# Fitting two helices to a thioesterase surface

How does a small protein hold on to a surface where greasy side chains, charged groups and exposed backbone lie side by side? Burying hydrocarbon is generally favorable, but a polar group stripped of its water needs a new partner. That is the problem posed by our site, on an acyl-CoA thioester hydrolase from Xanthomonadales.

Here is the target: MSAIDEGIGAVALPLLARVPMAVRWGDLDAFNHVNNAAFLVYAQEARLAWLAGVEGAWFDETMMPVVAAAQVNYRRQLAWPARIAVELATKRMGNSSVTIAHRIVDEHDATVVYADGEVVMVWIDPASGRSVPLPPAIRAACQSSLESGATTSK

And here is our starting design, an 84-residue minibinder: SNYMKISDKDFKDIMVGFNAIKKMLKELIEMYKRAKAAGDEKLAEKLLKMVEFSRKNIKNYFRNNFGGYMSDEEVEELYKELMQ

Predicted structure:
Amino acid sequence: MSAIDEGIGAVALPLLARVPMAVRWGDLDAFNHVNNAAFLVYAQEARLAWLAGVEGAWFDETMMPVVAAAQVNYRRQLAWPARIAVELATKRMGNSSVTIAHRIVDEHDATVVYADGEVVMVWIDPASGRSVPLPPAIRAACQSSLESGATTSK
Amino acid sequence: SNYMKISDKDFKDIMVGFNAIKKMLKELIEMYKRAKAAGDEKLAEKLLKMVEFSRKNIKNYFRNNFGGYMSDEEVEELYKELMQ
Repeated sequence: MSAIDEGIGAVALPLLARVPMAVRWGDLDAFNHVNNAAFLVYAQEARLAWLAGVEGAWFDETMMPVVAAAQVNYRRQLAWPARIAVELATKRMGNSSVTIAHRIVDEHDATVVYADGEVVMVWIDPASGRSVPLPPAIRAACQSSLESGATTSK
Repeated sequence: SNYMKISDKDFKDIMVGFNAIKKMLKELIEMYKRAKAAGDEKLAEKLLKMVEFSRKNIKNYFRNNFGGYMSDEEVEELYKELMQ
């Protein structure tokens, strides 16, 4: 029986991406602690790095992503210098949206969690601001990550 | 001539979408700068294309959503003010 909690702080799902990065001195407050807002930036950087690697049409004059909601739980203070990894997972897909969970962990010890949370991305028609269906390339990328991992229980 | 009056609710709704697109543009520009500083030219090139689309998209959003409430000149004037 697994003791893993399926909450945001203990992501057991197959990873959509794992993006290593270094904490930058510009991310710090006056006391050598990463500003809480910088954790959102790390999650954003990882998400944009992953998106930039998605092949196919998903961003043009007729469709683009926006962040509709974001939630972050701060777990542990992070100081400079440090190396971290942002782990992304697809939590849910809707018709026009995808919920991406993240964990910001020590690069070499994923049990050390600095922050975790989720972001809801919605695709819109930028001319109107109305939602549109997820681009096929995005749906495939998010679904492919789920399929490349262990089969979930039926 | 026959411009509609914009309600507080409609203005707020339009500004939510405008600010979401503007935030995406800012995020892409910041990541582009970091990719360039890190020497990651492949990532920087892809991000630059997204920045280019975002600039066009925010202009089109603004014009399409405010164009029924004011003249074209007034729309452009407000856009310039909000993009400062």

Every structure and binding effect we discuss is a prediction, not a measurement.

The binder's first helix lies against target strand residues Met64 to Val66 and the target helix carrying Gln44, Glu45 and Leu48. Its second helix reaches the target loops around Phe59 and Pro126. Each candidate is made from the current lead, the best design so far.

## I21M

We begin with I21M, in the first helix, which is predicted to underperform the current lead by a wide margin. Ile21 rests against target Met64 and Ile124; methionine keeps Met64 but trades Ile124 for Pro126. A flexible chain may fill this spot less well than a branched one, at least in this design. Isoleucine stays.

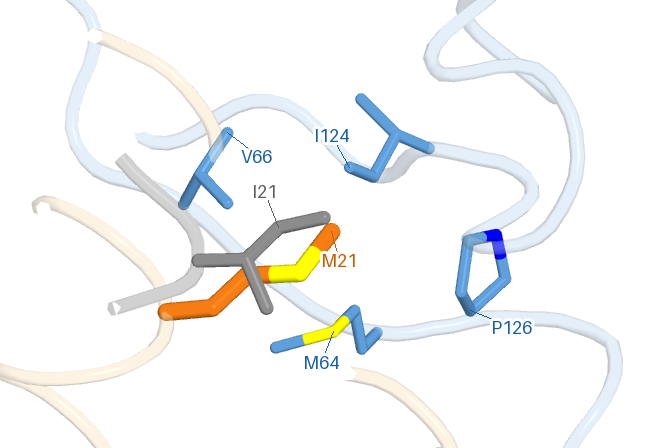
I21M near target Met64, Val66, Ile124 and Pro126, with the old side chain gray, the new one orange and target residues blue. In every panel, a dashed line is a polar contact in that particular model; the description keeps to bonds found in a majority of the models.

## M24F

Against the current lead, M24F is expected to give a much poorer binder. Met24 lies on target Met64 and Pro65. The ring keeps both and adds target Phe59, but binder Asn57 loses touch with Met64. Perhaps the extra bulk disturbs the neighboring helix. We keep methionine.

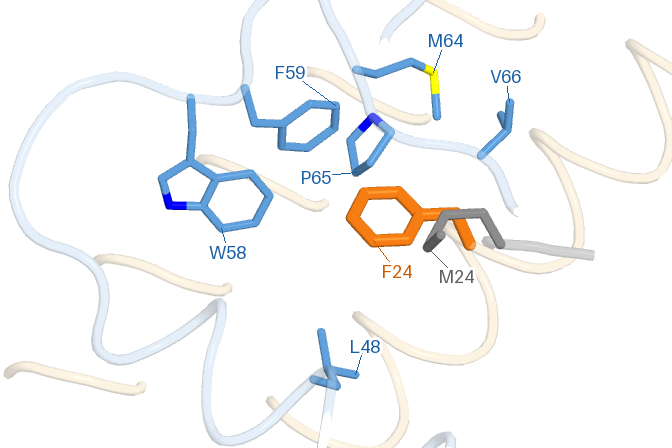
M24F among target Leu48, Phe59, Met64 and Pro65.

## K46S

In the modelled complex, K46S binds less favorably than the current lead. Like lysine, serine at this second-helix position hydrogen-bonds to the backbone of target Ala52. The cost may lie farther away: binder Ile21, Met24 and Leu28 each lose a hydrophobic partner, and binder Glu27 approaches the like charge of target Glu45. Lysine stays.

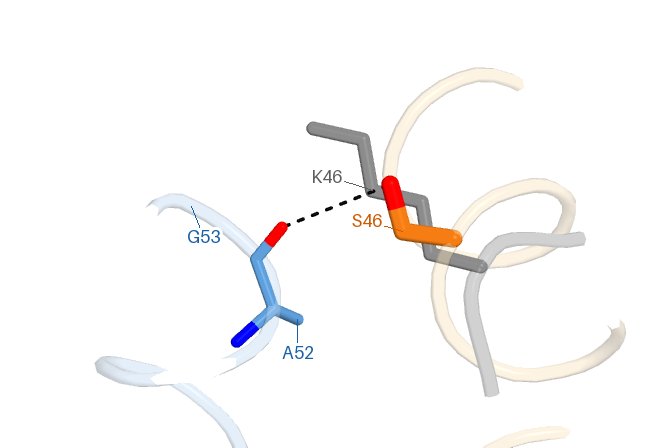
K46S beside target Ala52 and Gly53.

## R34N and K56A

Set against the current lead, R34N with K56A shows far inferior predicted binding. Arg34 forms a salt bridge with target Glu45, whereas the shorter asparagine finds no steady partner. Lys56 only grazes target Glu61, and alanine loses even that. The missing bridge is the likelier cause, though this pair cannot prove it. Neither substitution is kept.

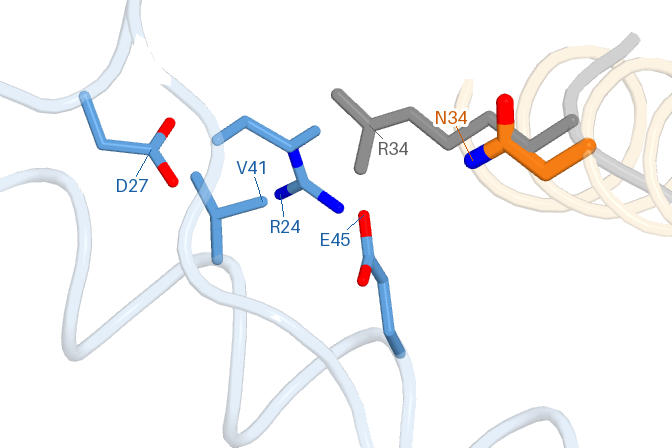
R34N with target Arg24, Asp27, Val41 and Glu45.

## N64L and N65L

Next come N64L and N65L, together predicted to fall far short of the current lead. Both asparagines hydrogen-bond to the backbone of target Ala127, which a leucine side chain cannot do. That may matter, but the candidate cannot be placed reliably on the target, so its contacts are unknown. We drop it.

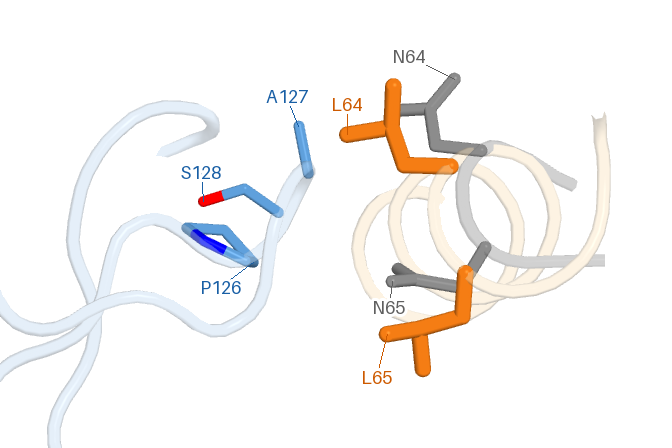
N64L and N65L, laid onto the earlier design's pose, beside target Pro126, Ala127 and Ser128.

## I21E and M31F

Combining I21E with M31F is predicted to leave a far poorer binder than the current lead. The first puts a charge where isoleucine meets the target's nonpolar Met64 and Ile124. The second puts a rigid ring where methionine meets target Glu45, Leu48 and Ala49. Either could hurt, and with no trustworthy arrangement of the complex we cannot say how. Both are discarded.

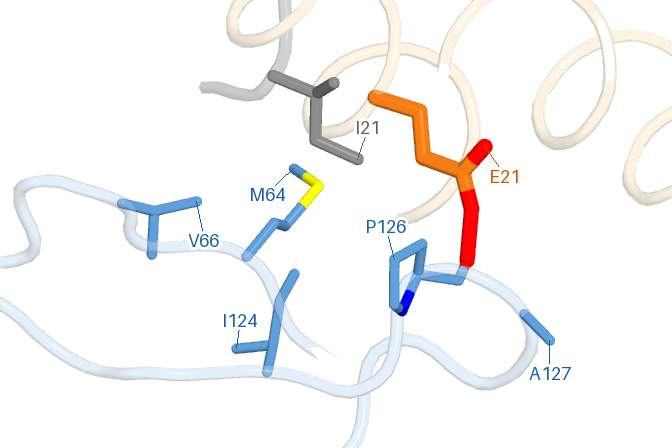
I21E near target Met64, Val66, Ile124 and Pro126.

## R34H

In the computed complex, R34H binds about as favorably as the current lead. Histidine replaces the salt bridge to target Glu45 with a hydrogen bond, and removes a positive charge from beside target Arg24. Lost attraction and relieved repulsion may roughly cancel. Binder Asn64 also loses its hydrogen bond to target Ala127. The lead is unchanged.

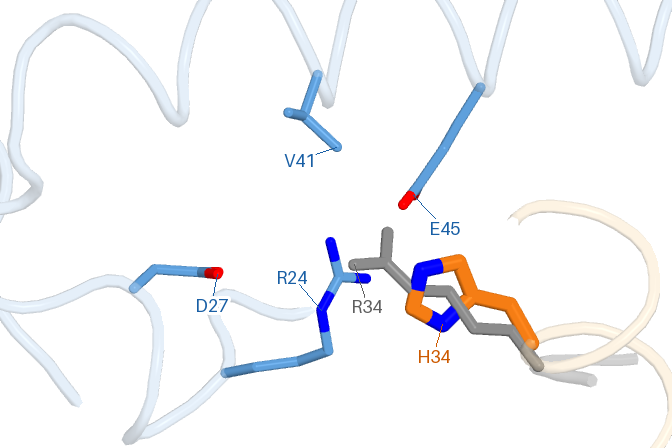
R34H with target Arg24, Asp27, Val41 and Glu45.

## L43W

When we compare L43W with the current lead, its predicted binding is greatly inferior. Leu43 just brushes target Ala52. Tryptophan settles against both Ala52 and Ala49, while binder Met31 loses its own contact with Ala49. The large ring may be crowding its neighbors, and leucine stays.

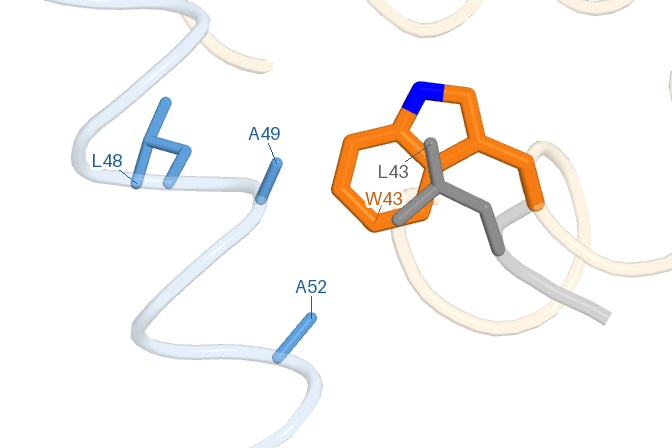
L43W facing target Leu48, Ala49 and Ala52.

## K46E

The charge reversal K46E is computed to underperform the current lead badly. Lysine donates a hydrogen bond to the backbone of target Ala52, at the end of a helix, where exposed carbonyls would plausibly disfavor a carboxylate. This remains conjecture, because the candidate's placement is uncertain. We retain lysine.

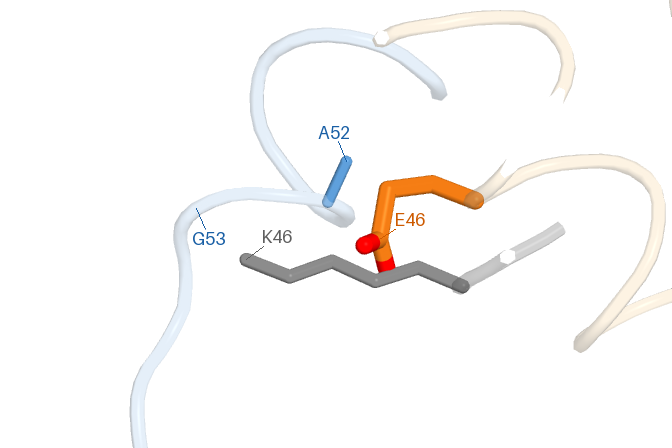
K46E beside target Ala52 and Gly53.

## M31S

Against the current lead, M31S is predicted to make a better binder. Methionine spans target Glu45, Leu48 and Ala49; serine touches only Leu48. But consider the rest of the first helix. Binder Glu27 gains a salt bridge to target Arg47, binder Glu30 a hydrogen bond to target Gln44, and binder Met24 a contact with target Val66.

A smaller side chain may let the helix seat more comfortably, outweighing the loss of binder Asn64's hydrogen bond to target Ala127. This candidate becomes the current lead.

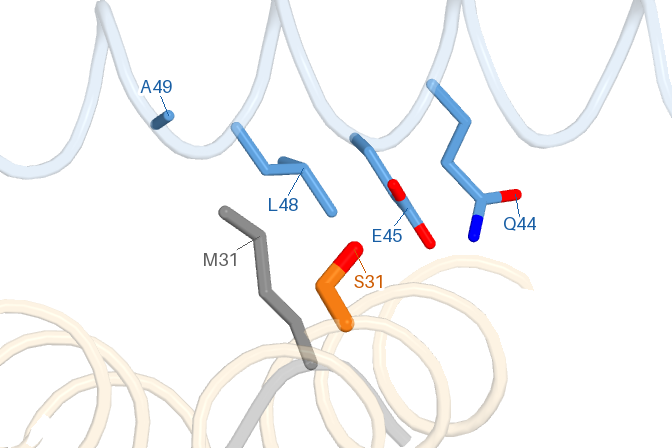
M31S opposite target Gln44, Glu45, Leu48 and Ala49.

## R34H and N65M

Modelled with the target, the candidate adding R34H and N65M binds more favorably than the current lead. His34 exchanges the salt bridge to target Glu45 for a hydrogen bond, and touches target Arg24 without arginine's repulsion. Met65 gives up asparagine's hydrogen bond to target Ala127 and leans on target Ser128, while binder Asn64 regains its bond to Ala127.

It is tempting to credit methionine, since R34H alone changes little, but that comparison lacks Ser31. The credit belongs to the pair, and both join the lead.

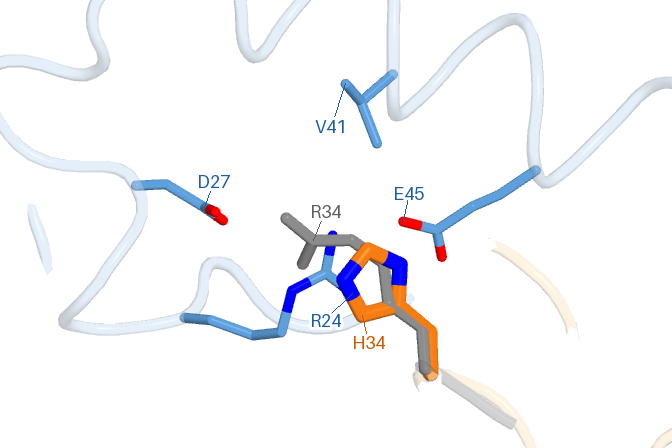
R34H among target Arg24, Asp27, Val41 and Glu45.

## M24F and E27Q

We set M24F with E27Q against this lead, and predicted binding is inferior. Phe24 gains target Leu48 and Phe59 but loses Val66, and binder Phe53 loses target Glu61. Gln27 keeps its contacts with target Gln44 but cannot form the salt bridge to Arg47. Again a ring at position 24 accompanies a setback, though either substitution could contribute. Neither goes forward.

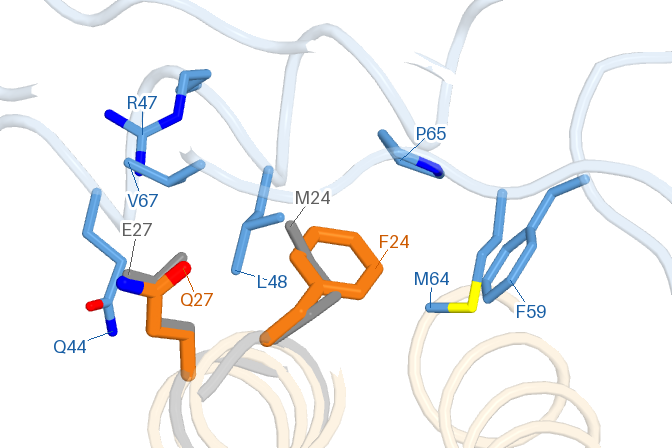
M24F and E27Q with target Gln44, Arg47, Leu48, Phe59 and Met64.

## E27Q and F53Q

Now E27Q comes with F53Q, and the pair is expected to roughly match the current lead. The bridge to target Arg47 disappears again. Gln53 keeps phenylalanine's contacts with target Phe59 and Asp60 but loses Glu61, while binder Ile21 picks up target Pro126. Neither the bridge nor the ring seems indispensable, although opposing effects could be hidden here. The lead stands.

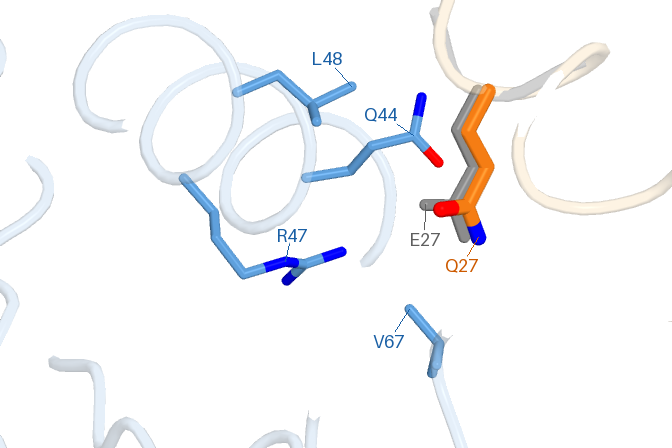
E27Q near target Gln44, Arg47, Leu48 and Val67.

## K23H and R63L

K23H with R63L is predicted to leave binding essentially where the current lead has it. His23 sits against target Val67, which lysine only skims, but binder Met24 loses target Val66. Position 63 has no lasting target contact either way. It looks like an even trade, and we adopt neither substitution.

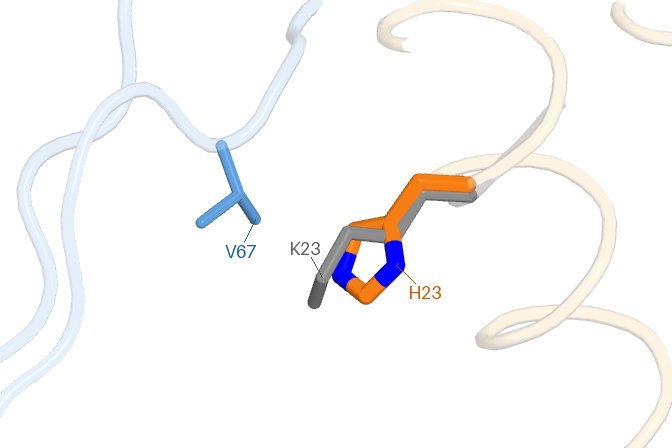
K23H beside target Val67.

## I21M, revisited

In this modelled complex, I21M binds about as favorably as the current lead. Methionine now reaches target Pro126 while keeping both of isoleucine's partners, Met64 and Ile124. Holding Ile124 may explain why the earlier penalty is gone: a substitution's effect depends on the design around it. With no clear gain, isoleucine stays.

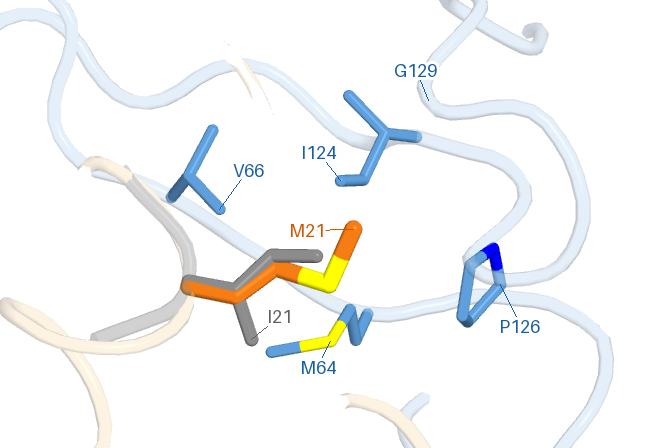
I21M among target Met64, Val66, Ile124 and Pro126.

## N60K

Compared with the current lead, N60K is practically indistinguishable in predicted binding. Asn60 has no steady partner on the target, whereas lysine hydrogen-bonds to the backbone of target Glu61 and touches target Ala127. The contacts do not explain why this brings no benefit. Asparagine remains.

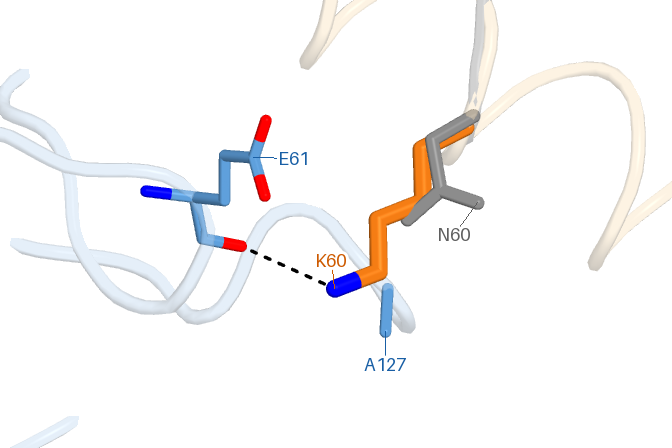
N60K with target Glu61 and Ala127.

## The resulting design and what the target wants

The best design overall carries M31S, R34H and N65M. It is predicted to bind far better than the start, with a confidently modelled interface.

Its sequence is: SNYMKISDKDFKDIMVGFNAIKKMLKELIESYKHAKAAGDEKLAEKLLKMVEFSRKNIKNYFRNMFGGYMSDEEVEELYKELMQ

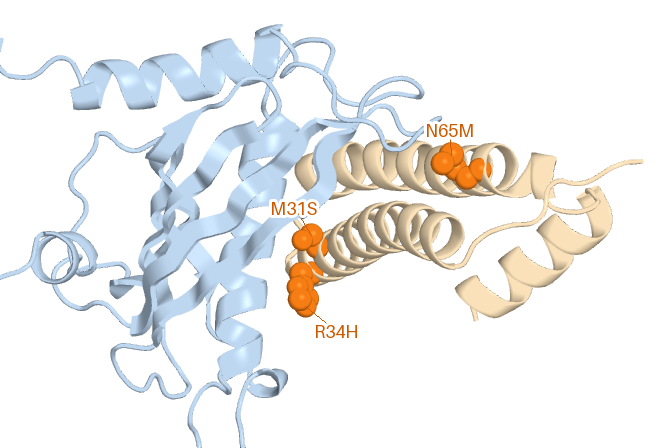
The final complex, with the target pale blue, the binder pale orange and side chains that differ from the start as orange spheres.

What should we take away? The predictions favor an aliphatic face on the first helix: Ala20, Ile21, Met24 and Leu28 cover the target patch formed by Leu48, Phe59, Met64 to Val66 and Ile124. On the second helix, Met50, Phe53, Asn57 and Tyr61 cover the target's loops, though only position 53 is varied here.

Around that core, the predictions favor a small serine at binder position 31, a side chain at 34 that can bond to target Glu45, and lysine at 46. At the target's Ala127 loop, the preferred design keeps Asn64 as a hydrogen-bonding partner, with Met65 beside it.

They disfavor large aromatics at binder positions 24 and 43, and serine or glutamate at 46. Glutamate at 21, phenylalanine at 31, asparagine at 34 and leucines at 64 and 65 are suspect too, although seen only in pairs. Throughout, how the helices sit as a whole seems to matter more to predicted binding than how much any one side chain touches.